Target, ribosome hibernation promoting factor from Planctomycetota: MQVTITGRHVNVTNHVEGYARERAEKLPHYLDTISRVEVTIDREGNDYTCEYHVHAEGHDVFVAKAHDRDLTACIDLVHDKVVRQLNDWKSRIRDNHH

Starting binder, a nanobody (VHH): EVQLVESGGGLVQPGGSLRLSCAASGSLFNVVYMAWYRQAPGKGRELVAGITSAGITNYADSVKGRFTISRDNAKNTLYLQMNSLRPEDTAVYYCAFLFLDDDGDRPTQYWGQGTLVTVSS

In silico complex, binder last:
Amino acid sequence: MQVTITGRHVNVTNHVEGYARERAEKLPHYLDTISRVEVTIDREGNDYTCEYHVHAEGHDVFVAKAHDRDLTACIDLVHDKVVRQLNDWKSRIRDNHH
Amino acid sequence: EVQLVESGGGLVQPGGSLRLSCAASGSLFNVVYMAWYRQAPGKGRELVAGITSAGITNYADSVKGRFTISRDNAKNTLYLQMNSLRPEDTAVYYCAFLFLDDDGDRPTQYWGQGTLVTVSS
């Protein structure tokens, strides 16, 4: 699984990069076909914006965005949104393939 | 509210090139991802290439180095330059735009109608 972290209008420190990467590496617990996670961190005024693009092999891209004054909280928020999308997607696939 | 129209498909010989276009109409506010997918006969639809609103690109391994995704913000147009085409690239190609709501929770994806690319001798 490839993880890419990009900063826009913000310096992404080694600690922040490590934190975001560690969260992203937990995503395969929810969907084992995930091949790539792209994280974009931006600053808008006093808030950070964090955007996740999660690619599953072949077909699916899951995207979520969050903002928070605290950067690690922002990463946690967007991670939780992606997890919810992965769980919802699995439920829809199960329903459609009965 | 958003309509996508693909063009540029056709019949081409192996080793040839094509450039696909996807014209978007409507508001592109909150667009976060723009991509090309393809579906070959008897197969599922697969991601070919994508580009984020920030300009970060990704490619399927099978097309990396041969295909280039790009966009023209002034014309609201997404492009796919396809070089060194192979018979296995034969498919209907679709563009897709992905939007998020204001909270960043609920993605909505719009699809074009598709354009056929045939690579054959």

The site spans a face of the target's strands, including Arg8, Glu51, His53 and Val63, a loop carrying His59, and the helical residues Lys81, Arg84 and Gln85. The binder's CDR1 and CDR2 meet the strands, while CDR3 reaches both strand and helix. Numbering is sequential along each chain, not an antibody scheme.

All structures and binding effects here come from computation, not measurement. Each variant is made from, and compared with, the best design so far, called the baseline.

## Variant 1: T52N

T52N, in CDR2, is classed as neutral for predicted affinity. The binder's Thr52 rests against target His53, whereas asparagine only grazes His53 and Thr40. This small polar exchange seems tolerated, but the baseline keeps threonine.

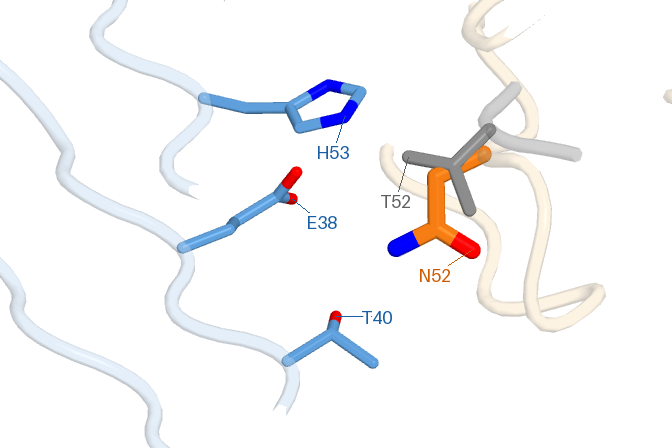
T52N beside target Glu38, Thr40 and His53, with the old side chain gray, the new one orange and target residues blue. Throughout, dashed lines are the polar contacts of just the one model drawn; the discussion ignores those that don't recur across predictions.

## Variant 2: A54N, T57V, N58D

Predicted binding with A54N, T57V and N58D trails the baseline. In the baseline's CDR2, Ala54 lies against target Arg8, while Thr57 and Asn58 brush the strands. The variant cannot be placed reliably on the target, and no single substitution can be blamed.

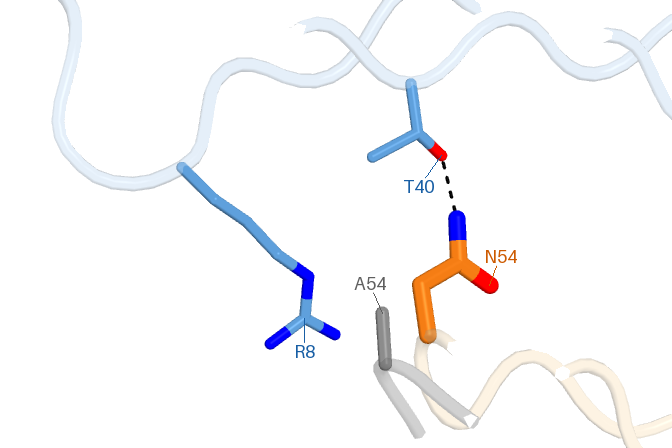
A54N near target Arg8 and Thr40.

## Variant 3: A54W

With A54W, modelled affinity rises above the baseline. Alanine reaches only target Arg8. Tryptophan lies against Arg8, Thr40, Ile41 and Asp42, and gains a backbone hydrogen bond to Arg8. Its broad ring probably covers strand surface that a methyl group leaves exposed. A54W is carried forward.

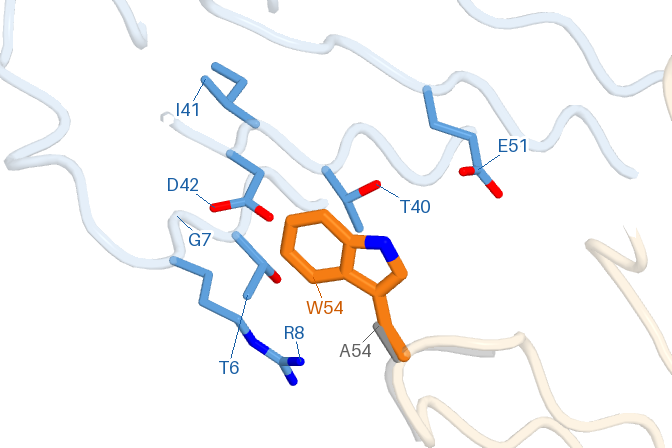
A54W among target Arg8, Thr40, Ile41 and Asp42.

## Variant 4: D105E

D105E, in CDR3, increases predicted affinity. Both acids lean on target Lys81, form a salt bridge with Arg84 and make a backbone hydrogen bond to Gln85. The unchanged contacts do not explain the gain, though glutamate's extra reach may ease the charge pairing. D105E joins the baseline.

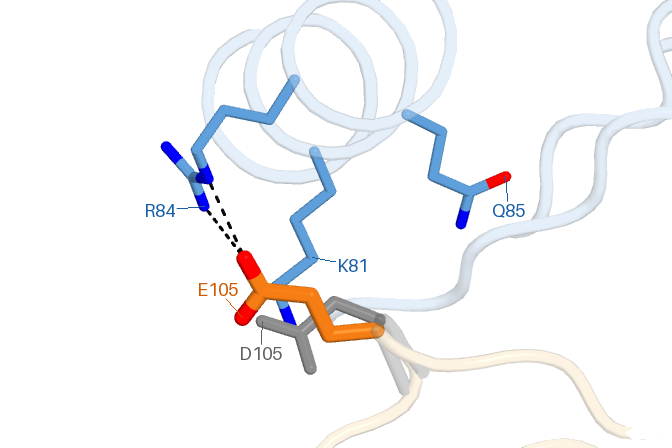
D105E with target Lys81, Arg84 and Gln85.

## Variant 5: L98H

Between the baseline and L98H, the better predicted binder is the baseline, by far. Leu98 in CDR3 makes a hydrophobic contact with target Val63, and histidine leaves the binding mode uncertain. A polar ring probably suits this greasy patch poorly.

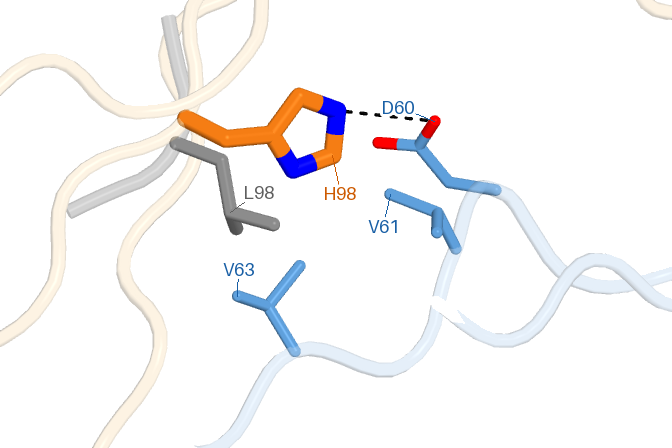
L98H near target Asp60, Val61 and Val63.

## Variant 6: N58W

N58W is classed as neutral for predicted affinity. The binder's Asn58 skims target Arg36 and His55, while tryptophan settles against Arg36. Aromatic rings often pair well with arginine, but the contact brings no clear gain here, and the baseline keeps asparagine.

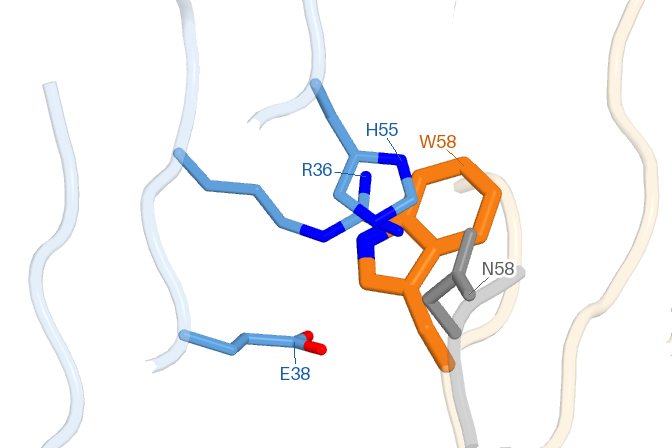
N58W beside target Arg36, Glu38 and His55.

## Variant 7: T52R

Computed binding by T52R falls behind the baseline. Arginine retains threonine's contact with target His53 and adds a salt bridge to Glu38 and a hydrogen bond to Thr40. These contacts do not account for the loss. Since asparagine is tolerated, arginine's bulk or the cost of burying its charge may be responsible.

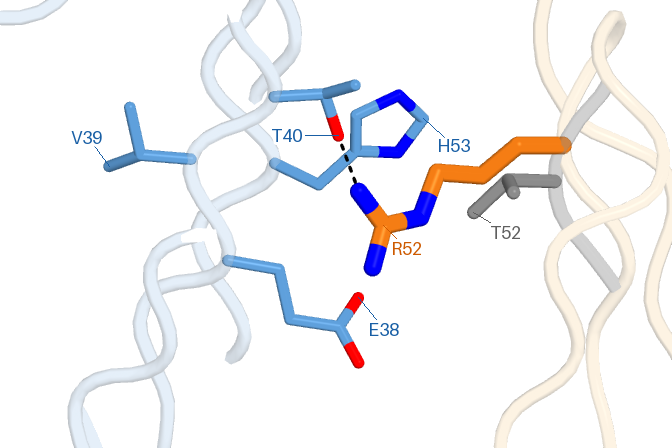
T52R with target Glu38, Thr40 and His53.

## Variant 8: D103M, G104D, E105W

With D103M, G104D and E105W, modelled affinity sinks far below the baseline, and no dependable binding mode emerges. In the baseline's CDR3, Asp103 makes a backbone hydrogen bond to target Lys81, Gly104 pairs backbone to backbone with Lys65, and Glu105 bridges to Arg84. Any of these replacements could unsettle the loop.

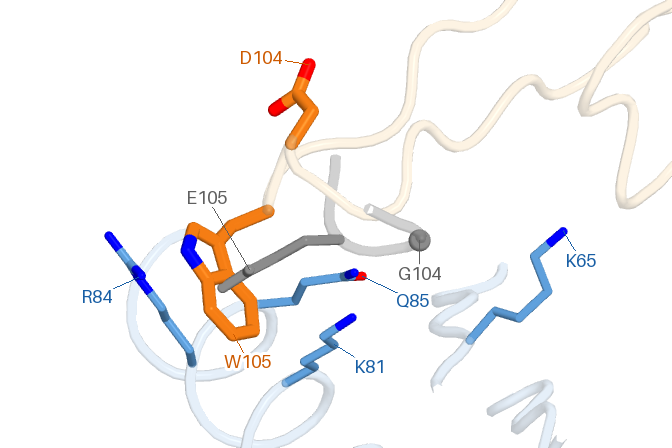
E105W and G104D near target Lys65, Lys81, Arg84 and Gln85.

## Variant 9: Y33L

Y33L, in CDR1, decreases predicted affinity. Tyrosine lies across target His53, His55 and Val61, but leucine keeps only Val61. Hydrogen bonds appear elsewhere, from the backbone-mediated contact of binder Arg45 with target His59 and from binder Trp54 to target Glu51. They apparently cannot replace an aromatic ring against the histidines.

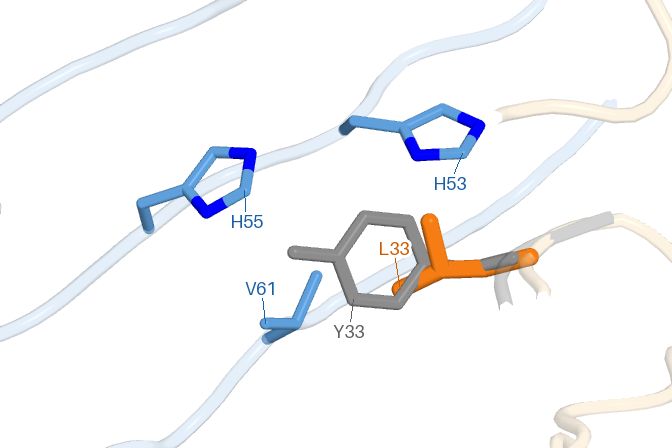
Y33L beside target His53, His55 and Val61.

## Variant 10: D103F

Of the baseline and D103F, the baseline is predicted to bind far better. The backbone hydrogen bond to target Lys81 survives, so the contacts leave this unexplained. Aspartate may help shape CDR3 or complement the basic surface nearby, while phenylalanine finds no target surface to cover.

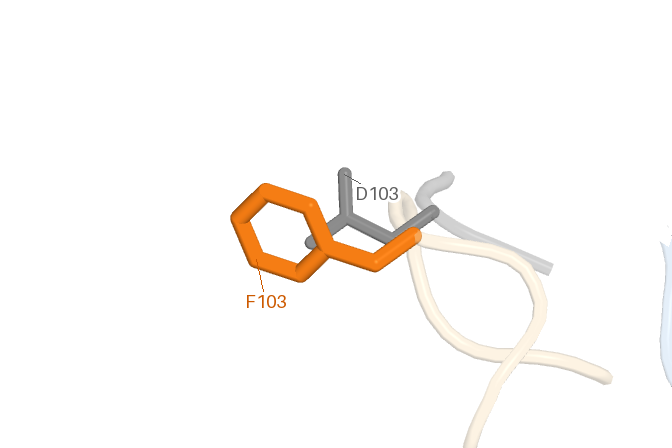
D103F, with no target residue close enough to be drawn.

## Variant 11: N58Q

N58Q is classed as strongly reducing predicted affinity. Glutamine trades asparagine's light touch on target Arg36 and His55 for a hydrogen bond to His55, and binder Val32 gains contact with target Glu51. Nothing in these contacts explains the drop, a reminder that a new hydrogen bond need not help.

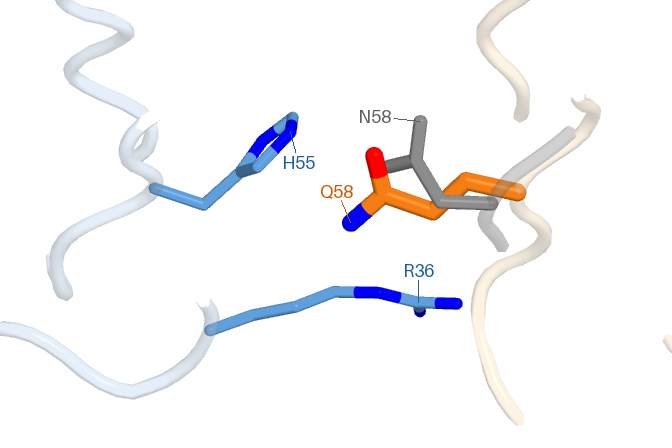
N58Q with target Arg36 and His55.

## Variant 12: V32I, T57A, G104L

Predicted binding with V32I, T57A and G104L lags far behind the baseline, and the variant's position on the target is uncertain. In the baseline, Val32 touches target Val63, Thr57 has no lasting contact, and Gly104 pairs with the backbone of target Lys65. Leucine might obstruct that close approach, but its effect is not isolated.

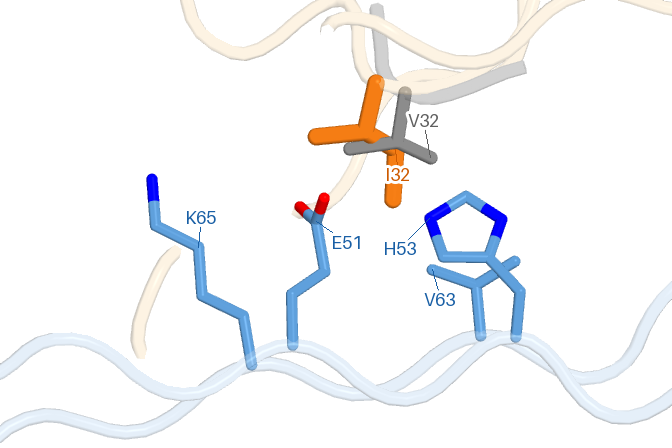
V32I near target Glu51, His53, Val63 and Lys65.

## Variant 13: V32R, M34E, I56K

With V32R, M34E and I56K, modelled affinity climbs above the baseline. In CDR1, Arg32 keeps valine's contact with target Val63 and adds a salt bridge to Glu51, despite the like charge of nearby Lys65. In CDR2, Lys56 forms a salt bridge with target Glu38, which isoleucine only brushes. Binder position 34 makes no lasting contact either way, and Trp54 exchanges target Asp42 for Glu51.

Matching the target's acids plausibly helps, though the credit cannot be divided. All three substitutions are carried forward.

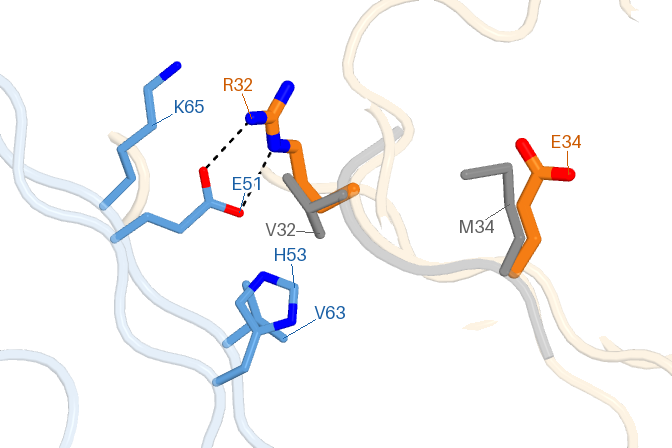
V32R and M34E, with target Glu51, His53, Val63 and Lys65.

## Variant 14: W54S, F99I, E105D

W54S, F99I and E105D together sharply decrease predicted affinity. Serine gives up tryptophan's spread over target Arg8, Thr40, Glu51 and His53, scarcely reaching Arg8. Binder position 99 has no stable target contact before or after. Asp105 keeps its helix contacts and adds a salt bridge to target Lys81. The loss fits the earlier preferences for Trp54 and Glu105, without separating them.

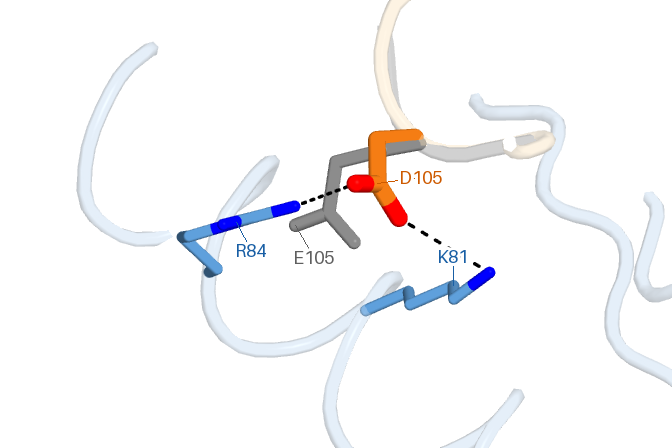
E105D beside target Lys81 and Arg84.

## Variant 15: E105Y

Between the baseline and E105Y, the baseline is much the better predicted binder. Tyrosine still touches target Lys81 and keeps the backbone bond to Gln85, but packing and a hydrogen bond replace the salt bridge to Arg84. This basic patch appears to favor a negative charge.

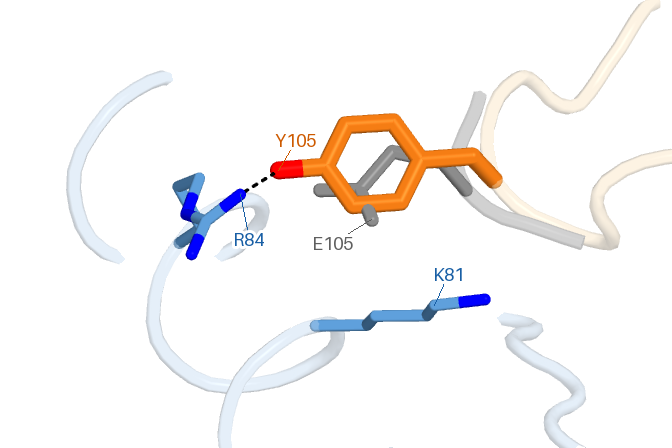
E105Y beside target Lys81 and Arg84.

## Variant 16: N58W

On the current baseline, N58W is classed as enhancing predicted affinity. Both asparagine and tryptophan now rest on target Arg36. Framework Tyr37 of the binder gains contact with target His59, while Tyr33 leaves target Val61, Thr52 leaves His53, and Lys56 loses its bridge to Glu38.

These shifts offer no simple explanation. As N58W is neutral in variant 6, its value seems to depend on the substitutions adopted since. It is carried forward.

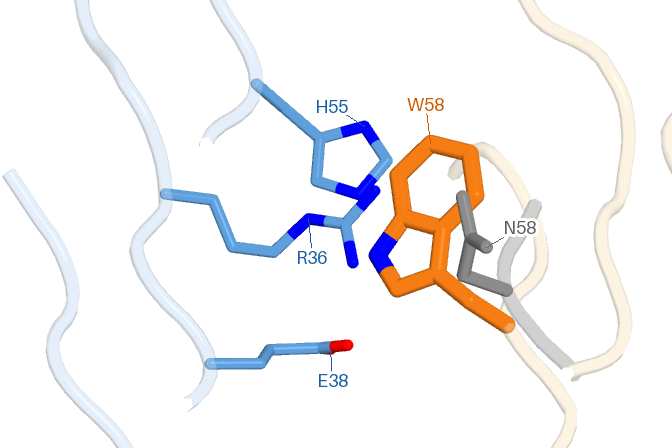
N58W with target Arg36, Glu38 and His55.

## The resulting design

The best design overall carries V32R, M34E, A54W, I56K, N58W and D105E. It is predicted to bind far better than the start, with a confidently modelled interface.

Final sequence: EVQLVESGGGLVQPGGSLRLSCAASGSLFNVRYEAWYRQAPGKGRELVAGITSWGKTWYADSVKGRFTISRDNAKNTLYLQMNSLRPEDTAVYYCAFLFLDDDGERPTQYWGQGTLVTVSS

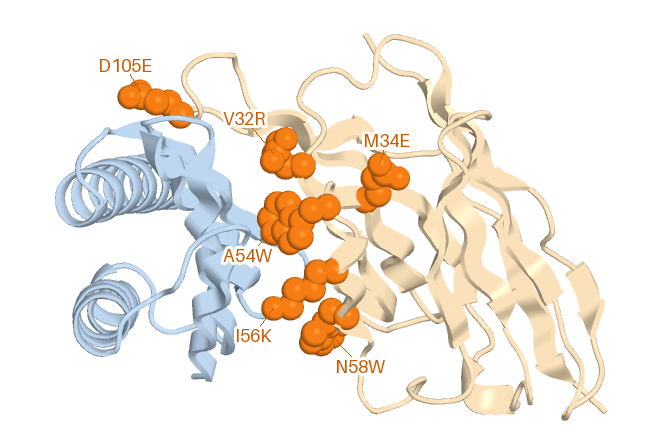
The whole final complex, with the target pale blue, the binder pale orange and side chains that differ from the start as orange spheres.

## What the target wants

On the strands, the predictions favor aromatic binder side chains: Trp54 over target Arg8, Thr40 and Glu51, Tyr33 against His53 and His55, and, depending on context, Trp58 on Arg36. The target's Val61 and Val63 suit hydrophobic Leu98, with binder Leu100 alongside. Binder Arg32 complements target Glu51, though it is tested only in combination.

At the helix, the predictions favor an acid at binder position 105, preferably glutamate, facing target Arg84. They also support keeping Asp103 and, less directly, Gly104 with its backbone pairing to target Lys65.

The binder substitutions to avoid, on these predictions, are histidine at 98, aromatics at 103 or 105, leucine at 33, arginine at 52 and glutamine at 58. The last two show that added polar contacts alone do not guarantee better predicted binding.